# A nanobody against a Cuscuta pectinesterase inhibitor domain

The target was a pectinesterase inhibitor domain-containing protein from Cuscuta sect. Cleistogrammica.

Target sequence: MFLFTICLCIPANVKAADLVSTICSETPNQKFCSDFLKPFNTPGTTLLGLAQKTVESSVTYVRLVYDEVHVREIDTMLKNHELHNSFNKCGLAYTKAVNDLIDIGTALKSGGGGGGYRTVHSLAANAVQEIDTCDKLFTPPNGEPFDFKELAGKARYVCSIVLALANHLIAGKF

Starting nanobody, numbered sequentially along the chain: DVQLQESGGGLVQAGGSLRLSCAASGSTSLILAMGWWRQAPGKEREFVARILGGGTTRLADSVKGRFTISIDSAENTLALQMNRLKPEDTAVYYCFAPQPRRYWGQGTQVTVSS

The two are predicted to dock like this:
Amino acid sequence: MFLFTICLCIPANVKAADLVSTICSETPNQKFCSDFLKPFNTPGTTLLGLAQKTVESSVTYVRLVYDEVHVREIDTMLKNHELHNSFNKCGLAYTKAVNDLIDIGTALKSGGGGGGYRTVHSLAANAVQEIDTCDKLFTPPNGEPFDFKELAGKARYVCSIVLALANHLIAGKF
Amino acid sequence: DVQLQESGGGLVQAGGSLRLSCAASGSTSLILAMGWWRQAPGKEREFVARILGGGTTRLADSVKGRFTISIDSAENTLALQMNRLKPEDTAVYYCFAPQPRRYWGQGTQVTVSS
């Protein structure tokens, strides 16, 4: 019989208030992560429940950044061929990242048992990698437009949160 | 969390103009998009307009050419400029931010008289 399902409500262990802190310590921006997760971390929330709600929100969040990629691809088509090509390739990367997040949501609805959490982790890792791939597509002299880089950074933070949740789902740390 | 507060509603004659504002506070760094929805008596809430952080806008077909959505230079204030108002624009207008969860303002009444 394992005690790990009791969420470490044992007084001297991981405190119930630390679920968000524990997840977010593994992400590149703890404040962003904490603010993103808090609306979903209501009393009685399990790690799986938090992950399910978070992934649902993450799909929509990253899709909004994808919409911006698409607009910038169009806007640069006749104005800056280098940026146009970069945004075009970013569109492919963001499509894959969004699809990865959708697939995670589907896998989590099945309860995530058995090998399902390893699949969730692989999809989350790939989503982070796809966002990174986009950032690397911008070369001098233009580089990545600063206002887009800020949006892409938020997409990366969101995917990193999902990855951190997946790490804990695999490990069984509740 | 994010808090949204609308202002600027009121009574206006058909053909007139009105400007709505929405102030956002709290965890506003999370917001990628803000917009406006409206609900007429006895009807479901319907989309009016949205603006993304990059400035890209989308408007419902029923308001294109009449309404303009913008963000104040202060970054935390959304505006909806409504021109050539029609009686069918009468509704409660809600400020909306979709992420990380759905945030709604309390609504502001717009009434367009014939």

Every structure and outcome here was predicted by computer, and none has been tested in the laboratory.

## The CDR2 and CDR3 loops

Trial 1 changed the binder's threonine 56 to serine, in CDR2. The starting design had no reliable placement on the target, so we could assign Thr56 no contacts. Predicted binding stayed about the same. The variant was just as hard to place, and the starting design remained the parent.

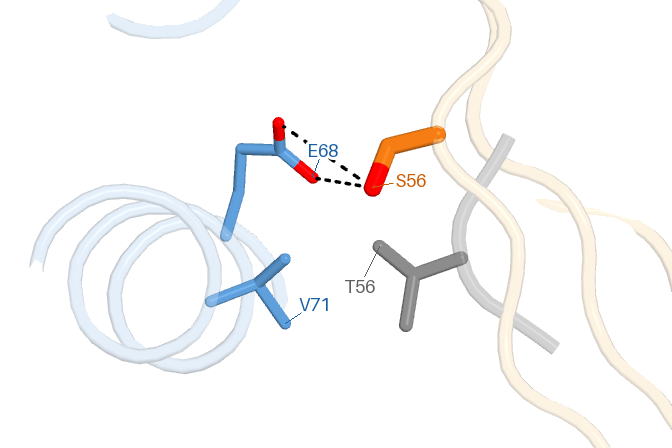
Threonine 56 to serine near the target's Glu68 and Val71, with the old side chain gray, the new one orange and target residues blue. The close-ups each come from a single predicted structure, whose polar contacts are dashed; some don't hold up in repeat predictions, and the text doesn't count them.

Trial 2 combined leucine 52 to methionine, in CDR2, with proline 100 to phenylalanine, in CDR3. Neither old residue had a known partner. The result was a better predicted binder and became the parent. Met52 lay against the target's Glu68, while Phe100 made no consistent contact. Methionine's flexibility may have helped, or removing proline may have freed the loop, but we cannot separate the two.

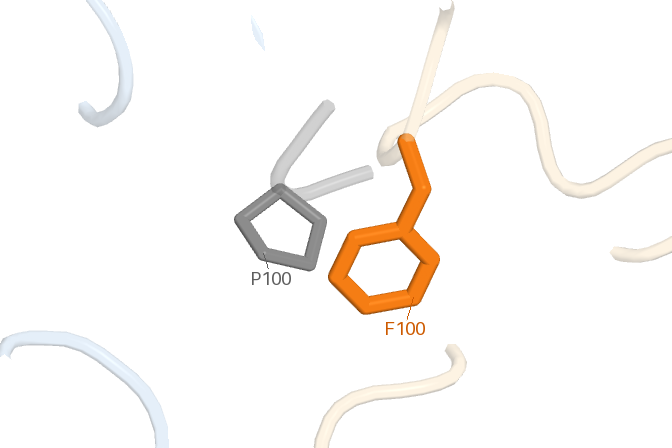
Proline 100 to phenylalanine, with the designs superimposed and no target residue close enough to draw.

Trial 3 paired glycine 53 to serine with proline 98 to phenylalanine. In the parent, Gly53 grazed the target's Leu151 and Pro98 grazed its Leu64. Together the mutations were predicted to weaken binding. The variant had no dependable pose, so there were no contacts to tell us why.

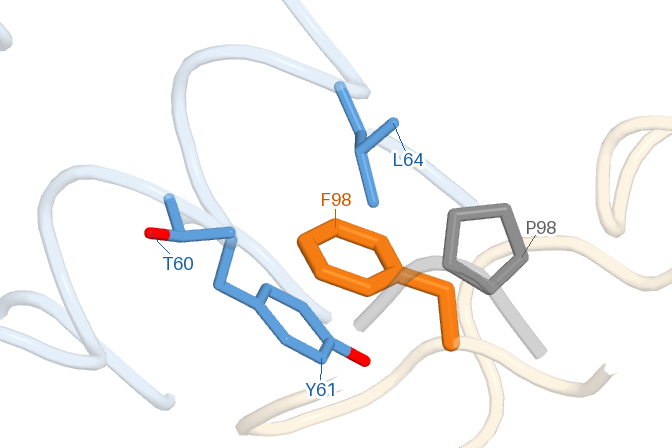
Proline 98 to phenylalanine, superimposed on the parent's pose beside the target's Thr60, Tyr61 and Leu64.

Trial 4 took glycine 53 to serine alone, at that same light contact with the target's Leu151. This was a poorer predicted binder, again without a clear position on the target. Glycine allows backbone shapes that other residues resist, and CDR2 may have needed that freedom in this parent.

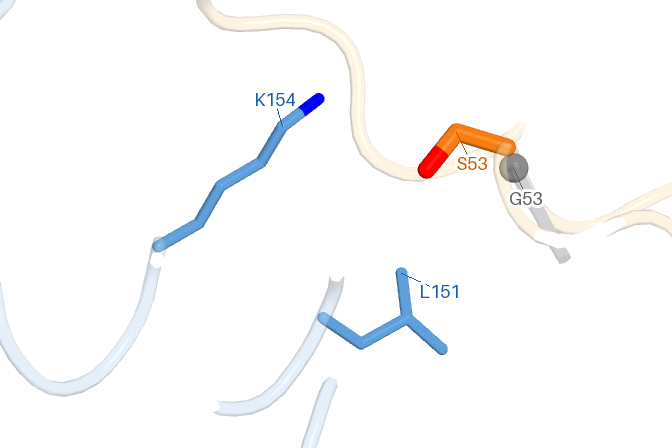
Glycine 53 to serine near the target's Leu151 and Lys154.

In trial 5 we move to CDR3 and arginine 102 to glutamate. Arg102 had only brushed the target's Pro39. Reversing the charge was predicted to weaken binding, and the placement became uncertain. So faint an original contact offered little explanation.

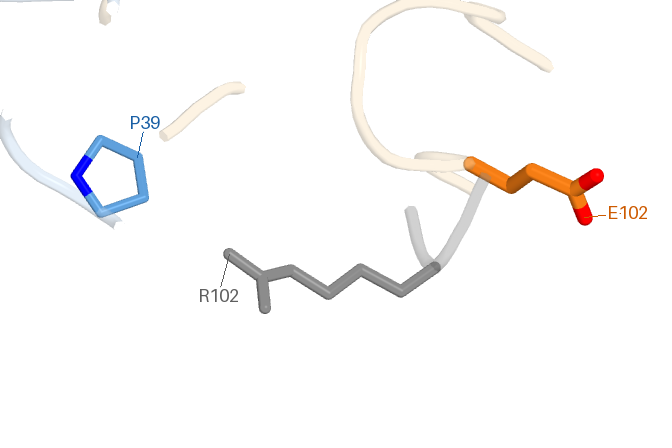
Arginine 102 to glutamate, superimposed on the parent's pose near the target's Pro39.

Trial 6 brought together glycine 53 to serine, threonine 56 to serine and proline 98 to phenylalanine. Thr56 rested on the target's Glu68 and hydrogen-bonded to it, while Gly53 and Pro98 had their marginal contacts with the target's Leu151 and Leu64. The combination was a poorer predicted binder and found no settled pose. Every variant of this parent carrying Ser53 had fallen short, which made that mutation a plausible contributor.

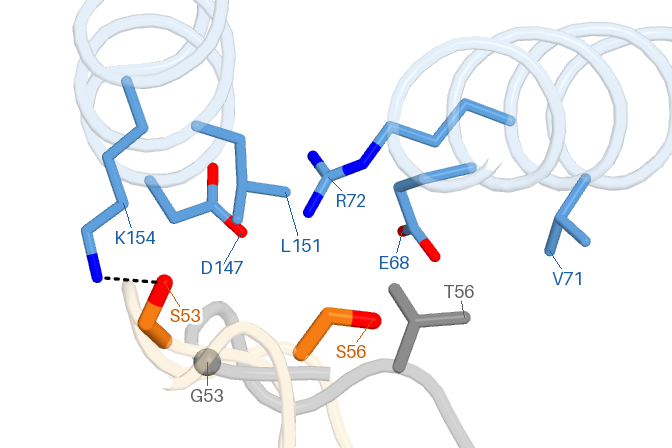
Threonine 56 to serine and glycine 53 to serine, with target residues including Glu68, Val71, Leu151 and Lys154.

Trial 7 combined threonine 56 to serine, proline 98 to phenylalanine and arginine 102 to glutamate. The old residues supplied the hydrogen bond and packing at the target's Glu68, and light touches on its Leu64 and Pro39. This was a far better predicted binder, and it became the parent.

The nanobody had shifted. Ser56 kept the hydrogen bond to Glu68, Phe98 settled against the target's Ser57, Thr60, Tyr61 and Leu64, and Glu102 both packed against and hydrogen-bonded to the target's Thr60. The binder's Arg50 gained salt bridges to Asp67 and Glu68, and its Met52 reached Leu64. In exchange, Ser27, Ser29 and Leu30 in CDR1 gave up contacts with the target's Asp35, Lys154 and Phe32, respectively. Notice that Glu102 alone had hurt the prediction, and Phe98 had appeared only in unsuccessful variants. The mutations probably supported a new arrangement together, so none can take sole credit.

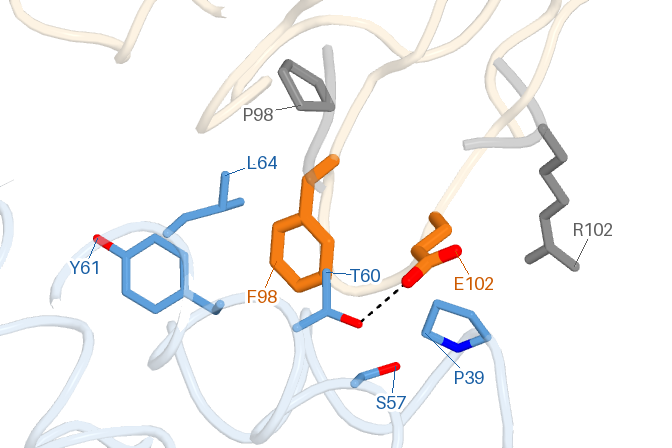
Proline 98 to phenylalanine and arginine 102 to glutamate, with the target's Pro39, Ser57, Thr60, Tyr61 and Leu64.

## The surface around the target's Tyr61 and Leu64

Trial 8 changed phenylalanine 98 to aspartate, replacing the ring that covered the target's Ser57, Thr60, Tyr61 and Leu64. The mutation was predicted to weaken binding greatly, and no reliable pose remained. A small, charged side chain probably could neither cover this largely nonpolar patch nor make up for the water it would have to shed there.

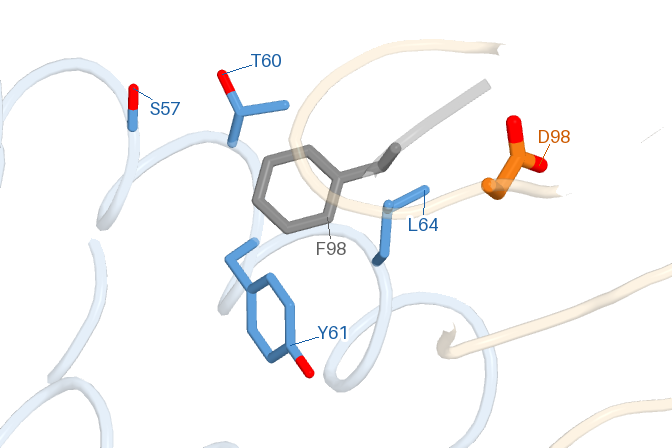
Phenylalanine 98 to aspartate beside the target's Ser57, Thr60, Tyr61 and Leu64.

Trial 9 made three mutations: leucine 32 to glutamate, alanine 33 to isoleucine and methionine 52 to arginine. In CDR1, Leu32 lay against the target's Tyr61 and Lys154, and Ala33 just reached its Leu64. Met52 packed against the target's Leu64 and Leu151. The variant was a much poorer predicted binder and could not be placed with confidence. Two hydrophobic contacts had been handed to charged residues, and isoleucine added bulk. Any of these could have been responsible.

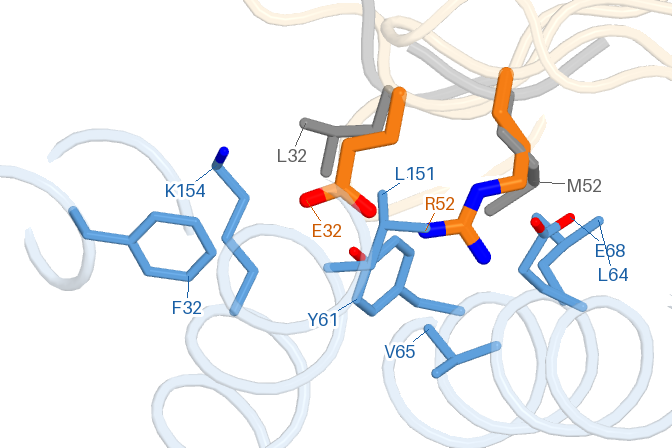
Methionine 52 to arginine and leucine 32 to glutamate, superimposed on the parent's pose near the target's Tyr61, Leu64, Leu151 and Lys154.

Trial 10 returned to the ring on the target's Ser57, Thr60, Tyr61 and Leu64, with phenylalanine 98 to leucine. This was predicted to weaken binding severely. The nanobody took a different pose, in which Leu98 contacted only Leu64. Taken with the aspartate result, this suggests that being hydrophobic was not enough, and that the patch favored the broad, flat face of a ring.

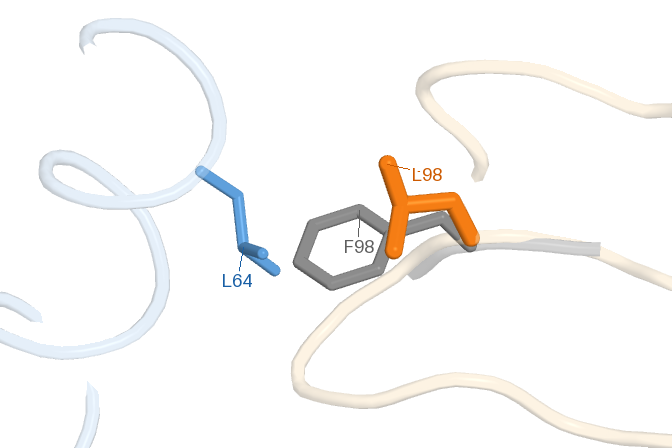
Phenylalanine 98 to leucine beside the target's Leu64, with the designs superimposed.

Trial 11 changed leucine 32 to valine, where the binder met the target's Tyr61 and Lys154. The result was a poorer predicted binder. Val32 kept Tyr61 but lost Lys154, and elsewhere Met52 came away from the target's Leu64 and Phe98 from its Ser57. Valine is one carbon shorter and probably could not span both partners.

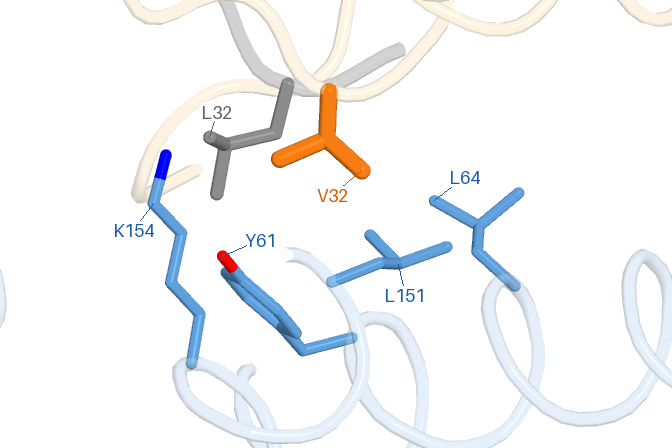
Leucine 32 to valine among the target's Tyr61, Leu64, Leu151 and Lys154.

Trial 12 combined leucine 32 to methionine, arginine 101 to phenylalanine and glutamate 102 to histidine. Leu32 had bridged the target's Tyr61 and Lys154, Arg101 had leaned on its Phe40, and Glu102 had hydrogen-bonded to its Thr60. The set was predicted to weaken binding sharply, and it left no trustworthy pose. With three contacts altered at once, we cannot say which mattered most.

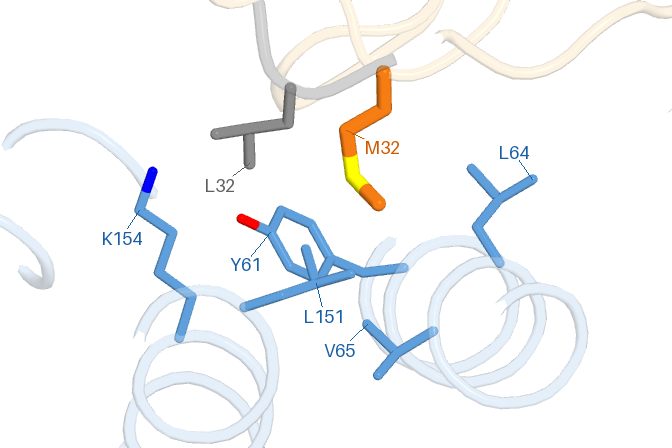
Leucine 32 to methionine near the target's Tyr61, Leu64, Val65, Leu151 and Lys154.

## CDR3 along the target's Phe36 and Thr60

Trial 13 changed glutamate 102 to aspartate, keeping the charge of the residue that packed against and hydrogen-bonded to the target's Thr60. It gave a far poorer predicted binder. Asp102 hardly reached Thr60, the hydrogen bond was gone, and the binder's Leu32 lost the target's Lys154. A single methylene group seems to have decided whether the carboxylate could reach its partner.

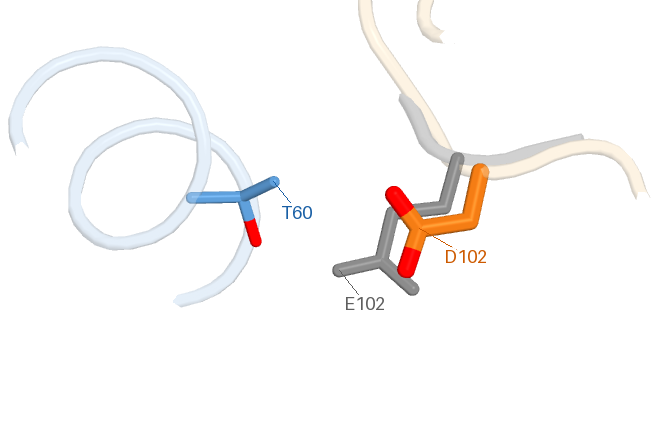
Glutamate 102 to aspartate beside the target's Thr60.

Trial 14 paired phenylalanine 98 to leucine with phenylalanine 100 to glutamine. Phe98 occupied the patch around the target's Tyr61. Phe100 by now lay against the target's Phe32, Asp35 and Phe36, with a backbone hydrogen bond to its Ser57. The pair was predicted to weaken binding greatly.

The pose shifted, and Leu98 again touched only Leu64. Gln100 kept the Ser57 bond, hydrogen-bonded to the backbone of Asp35, and packed against the target's Phe36, Pro39 and Phe40. The binder's Leu30 and Ile31 gained contacts, but Leu32 lost the target's Lys154, Arg50 its salt bridge to Glu68, and Arg58 its packing on Asp67. New hydrogen bonds, then, did not guarantee a better design. Since Leu98 alone had been very costly, we cannot judge Gln100 separately.

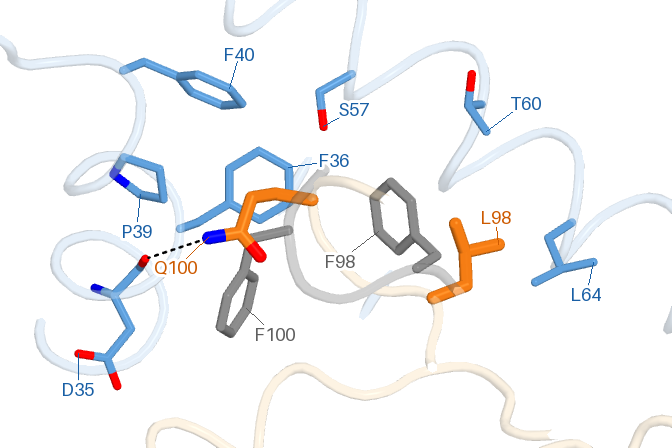
Phenylalanine 100 to glutamine and phenylalanine 98 to leucine, with target residues including Asp35, Phe36, Phe40, Ser57 and Leu64.

Trial 15 tried glutamate 102 to asparagine, at the hydrogen bond to the target's Thr60. This was a much poorer predicted binder. Asn102 made only glancing contact with Thr60, and the binder's Phe98 slipped off the target's Ser57. Asparagine and aspartate differ in charge but are similarly short, so reach was the likely problem for both.

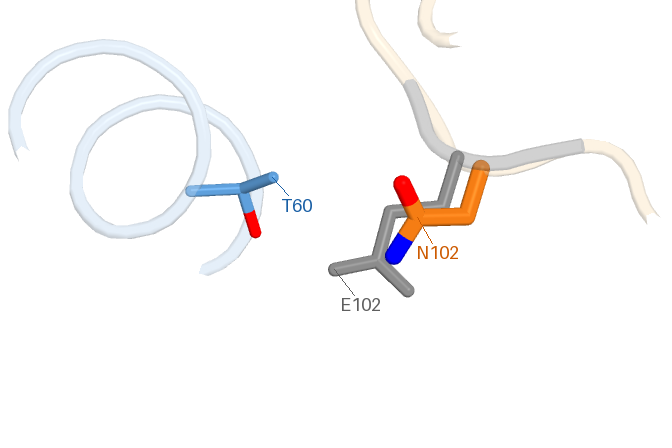
Glutamate 102 to asparagine beside the target's Thr60.

## CDR2 near the target's Asp67, Glu68 and Leu151

Trial 16 combined arginine 50 to tyrosine with phenylalanine 96 to leucine. Arg50 formed salt bridges with the target's Asp67 and Glu68, whereas Phe96, in CDR3, only skimmed its Thr60 and Leu64. The mutations were predicted to weaken binding severely, and the pose became uncertain. Losing the positive charge opposite two acids is the natural suspect, although Phe96 may also have supported its loop.

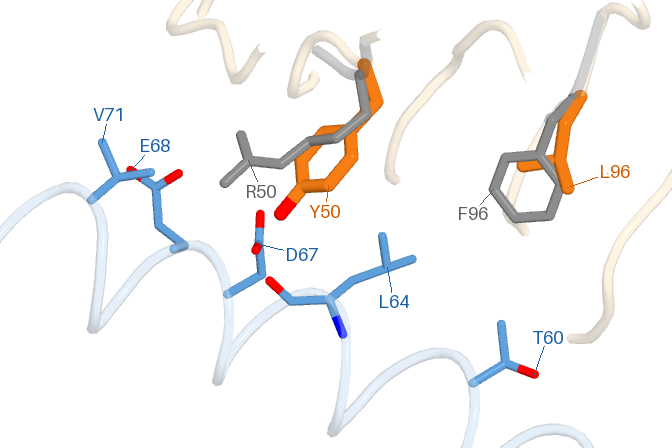
Arginine 50 to tyrosine and phenylalanine 96 to leucine, superimposed on the parent's pose with the target's Thr60, Leu64, Asp67, Glu68 and Val71.

Trial 17 revisited glycine 53 to serine. In the current parent, Gly53 had no consistent contact with the target. The mutation was predicted to strengthen binding, and it was kept. Ser53 only brushed the target's Leu151, too little to explain the gain. The same mutation had hurt in trial 4, so its effect apparently depended on the surrounding residues and the pose.

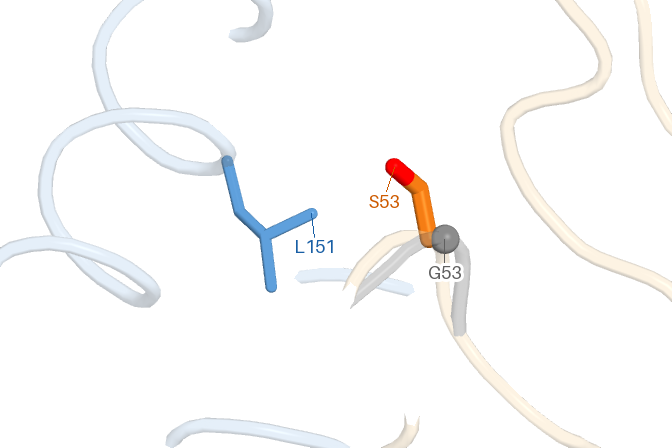
Glycine 53 to serine beside the target's Leu151.

## What this target wants

The design from trial 17 was the best overall, a far better predicted binder than the start, with a confidently modelled interface. It carried Met52 and Phe100 from trial 2, Ser56, Phe98 and Glu102 from trial 7, and Ser53.

Final sequence: DVQLQESGGGLVQAGGSLRLSCAASGSTSLILAMGWWRQAPGKEREFVARIMSGGSTRLADSVKGRFTISIDSAENTLALQMNRLKPEDTAVYYCFAFQFREYWGQGTQVTVSS

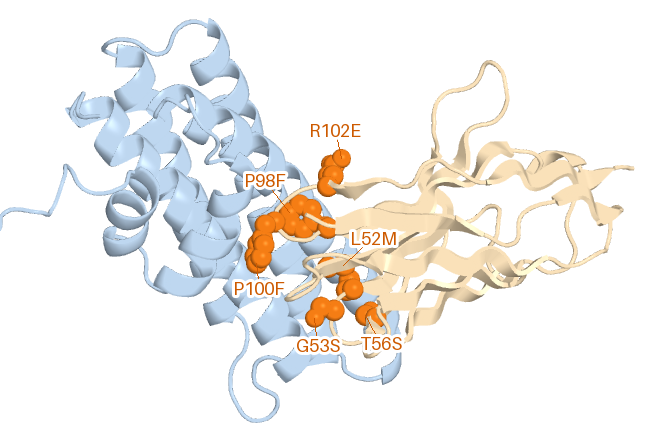
The final complex, with the target pale blue, the binder pale orange and the side chains that differ from the start as orange spheres.

The clearest preferences came from single mutations. The predictions favored an aromatic ring at binder position 98, over the target's Thr60, Tyr61 and Leu64. They favored glutamate at 102, long enough to hydrogen-bond to Thr60, and leucine at 32, long enough to span Tyr61 and Lys154. Serine was preferred at 53, but only once the other mutations were in place.

The remaining positions were supported mainly by their modelled contacts. The target's acidic Asp67 and Glu68 were met by positive and polar side chains: Arg50 formed salt bridges with both, Arg58 paired with Asp67 and lay on Val71, and Ser56 hydrogen-bonded to Glu68. The binder's hydrophobic Met52 covered Leu64 and Leu151, and its Leu30 rested on Lys154. In CDR3, Phe100 sat against the target's Phe32, Asp35 and Phe36 while its backbone bonded to Ser57, and Arg101 lay on Phe40.

In this pose, the predictions argued against shortening the binder's side chains at 32 or 102, and against replacing the ring at 98 with a smaller residue, whether charged or hydrophobic. Less certainly, because these mutations came in groups, they also argued against putting charges at 32 and 52 or removing the charge at 50.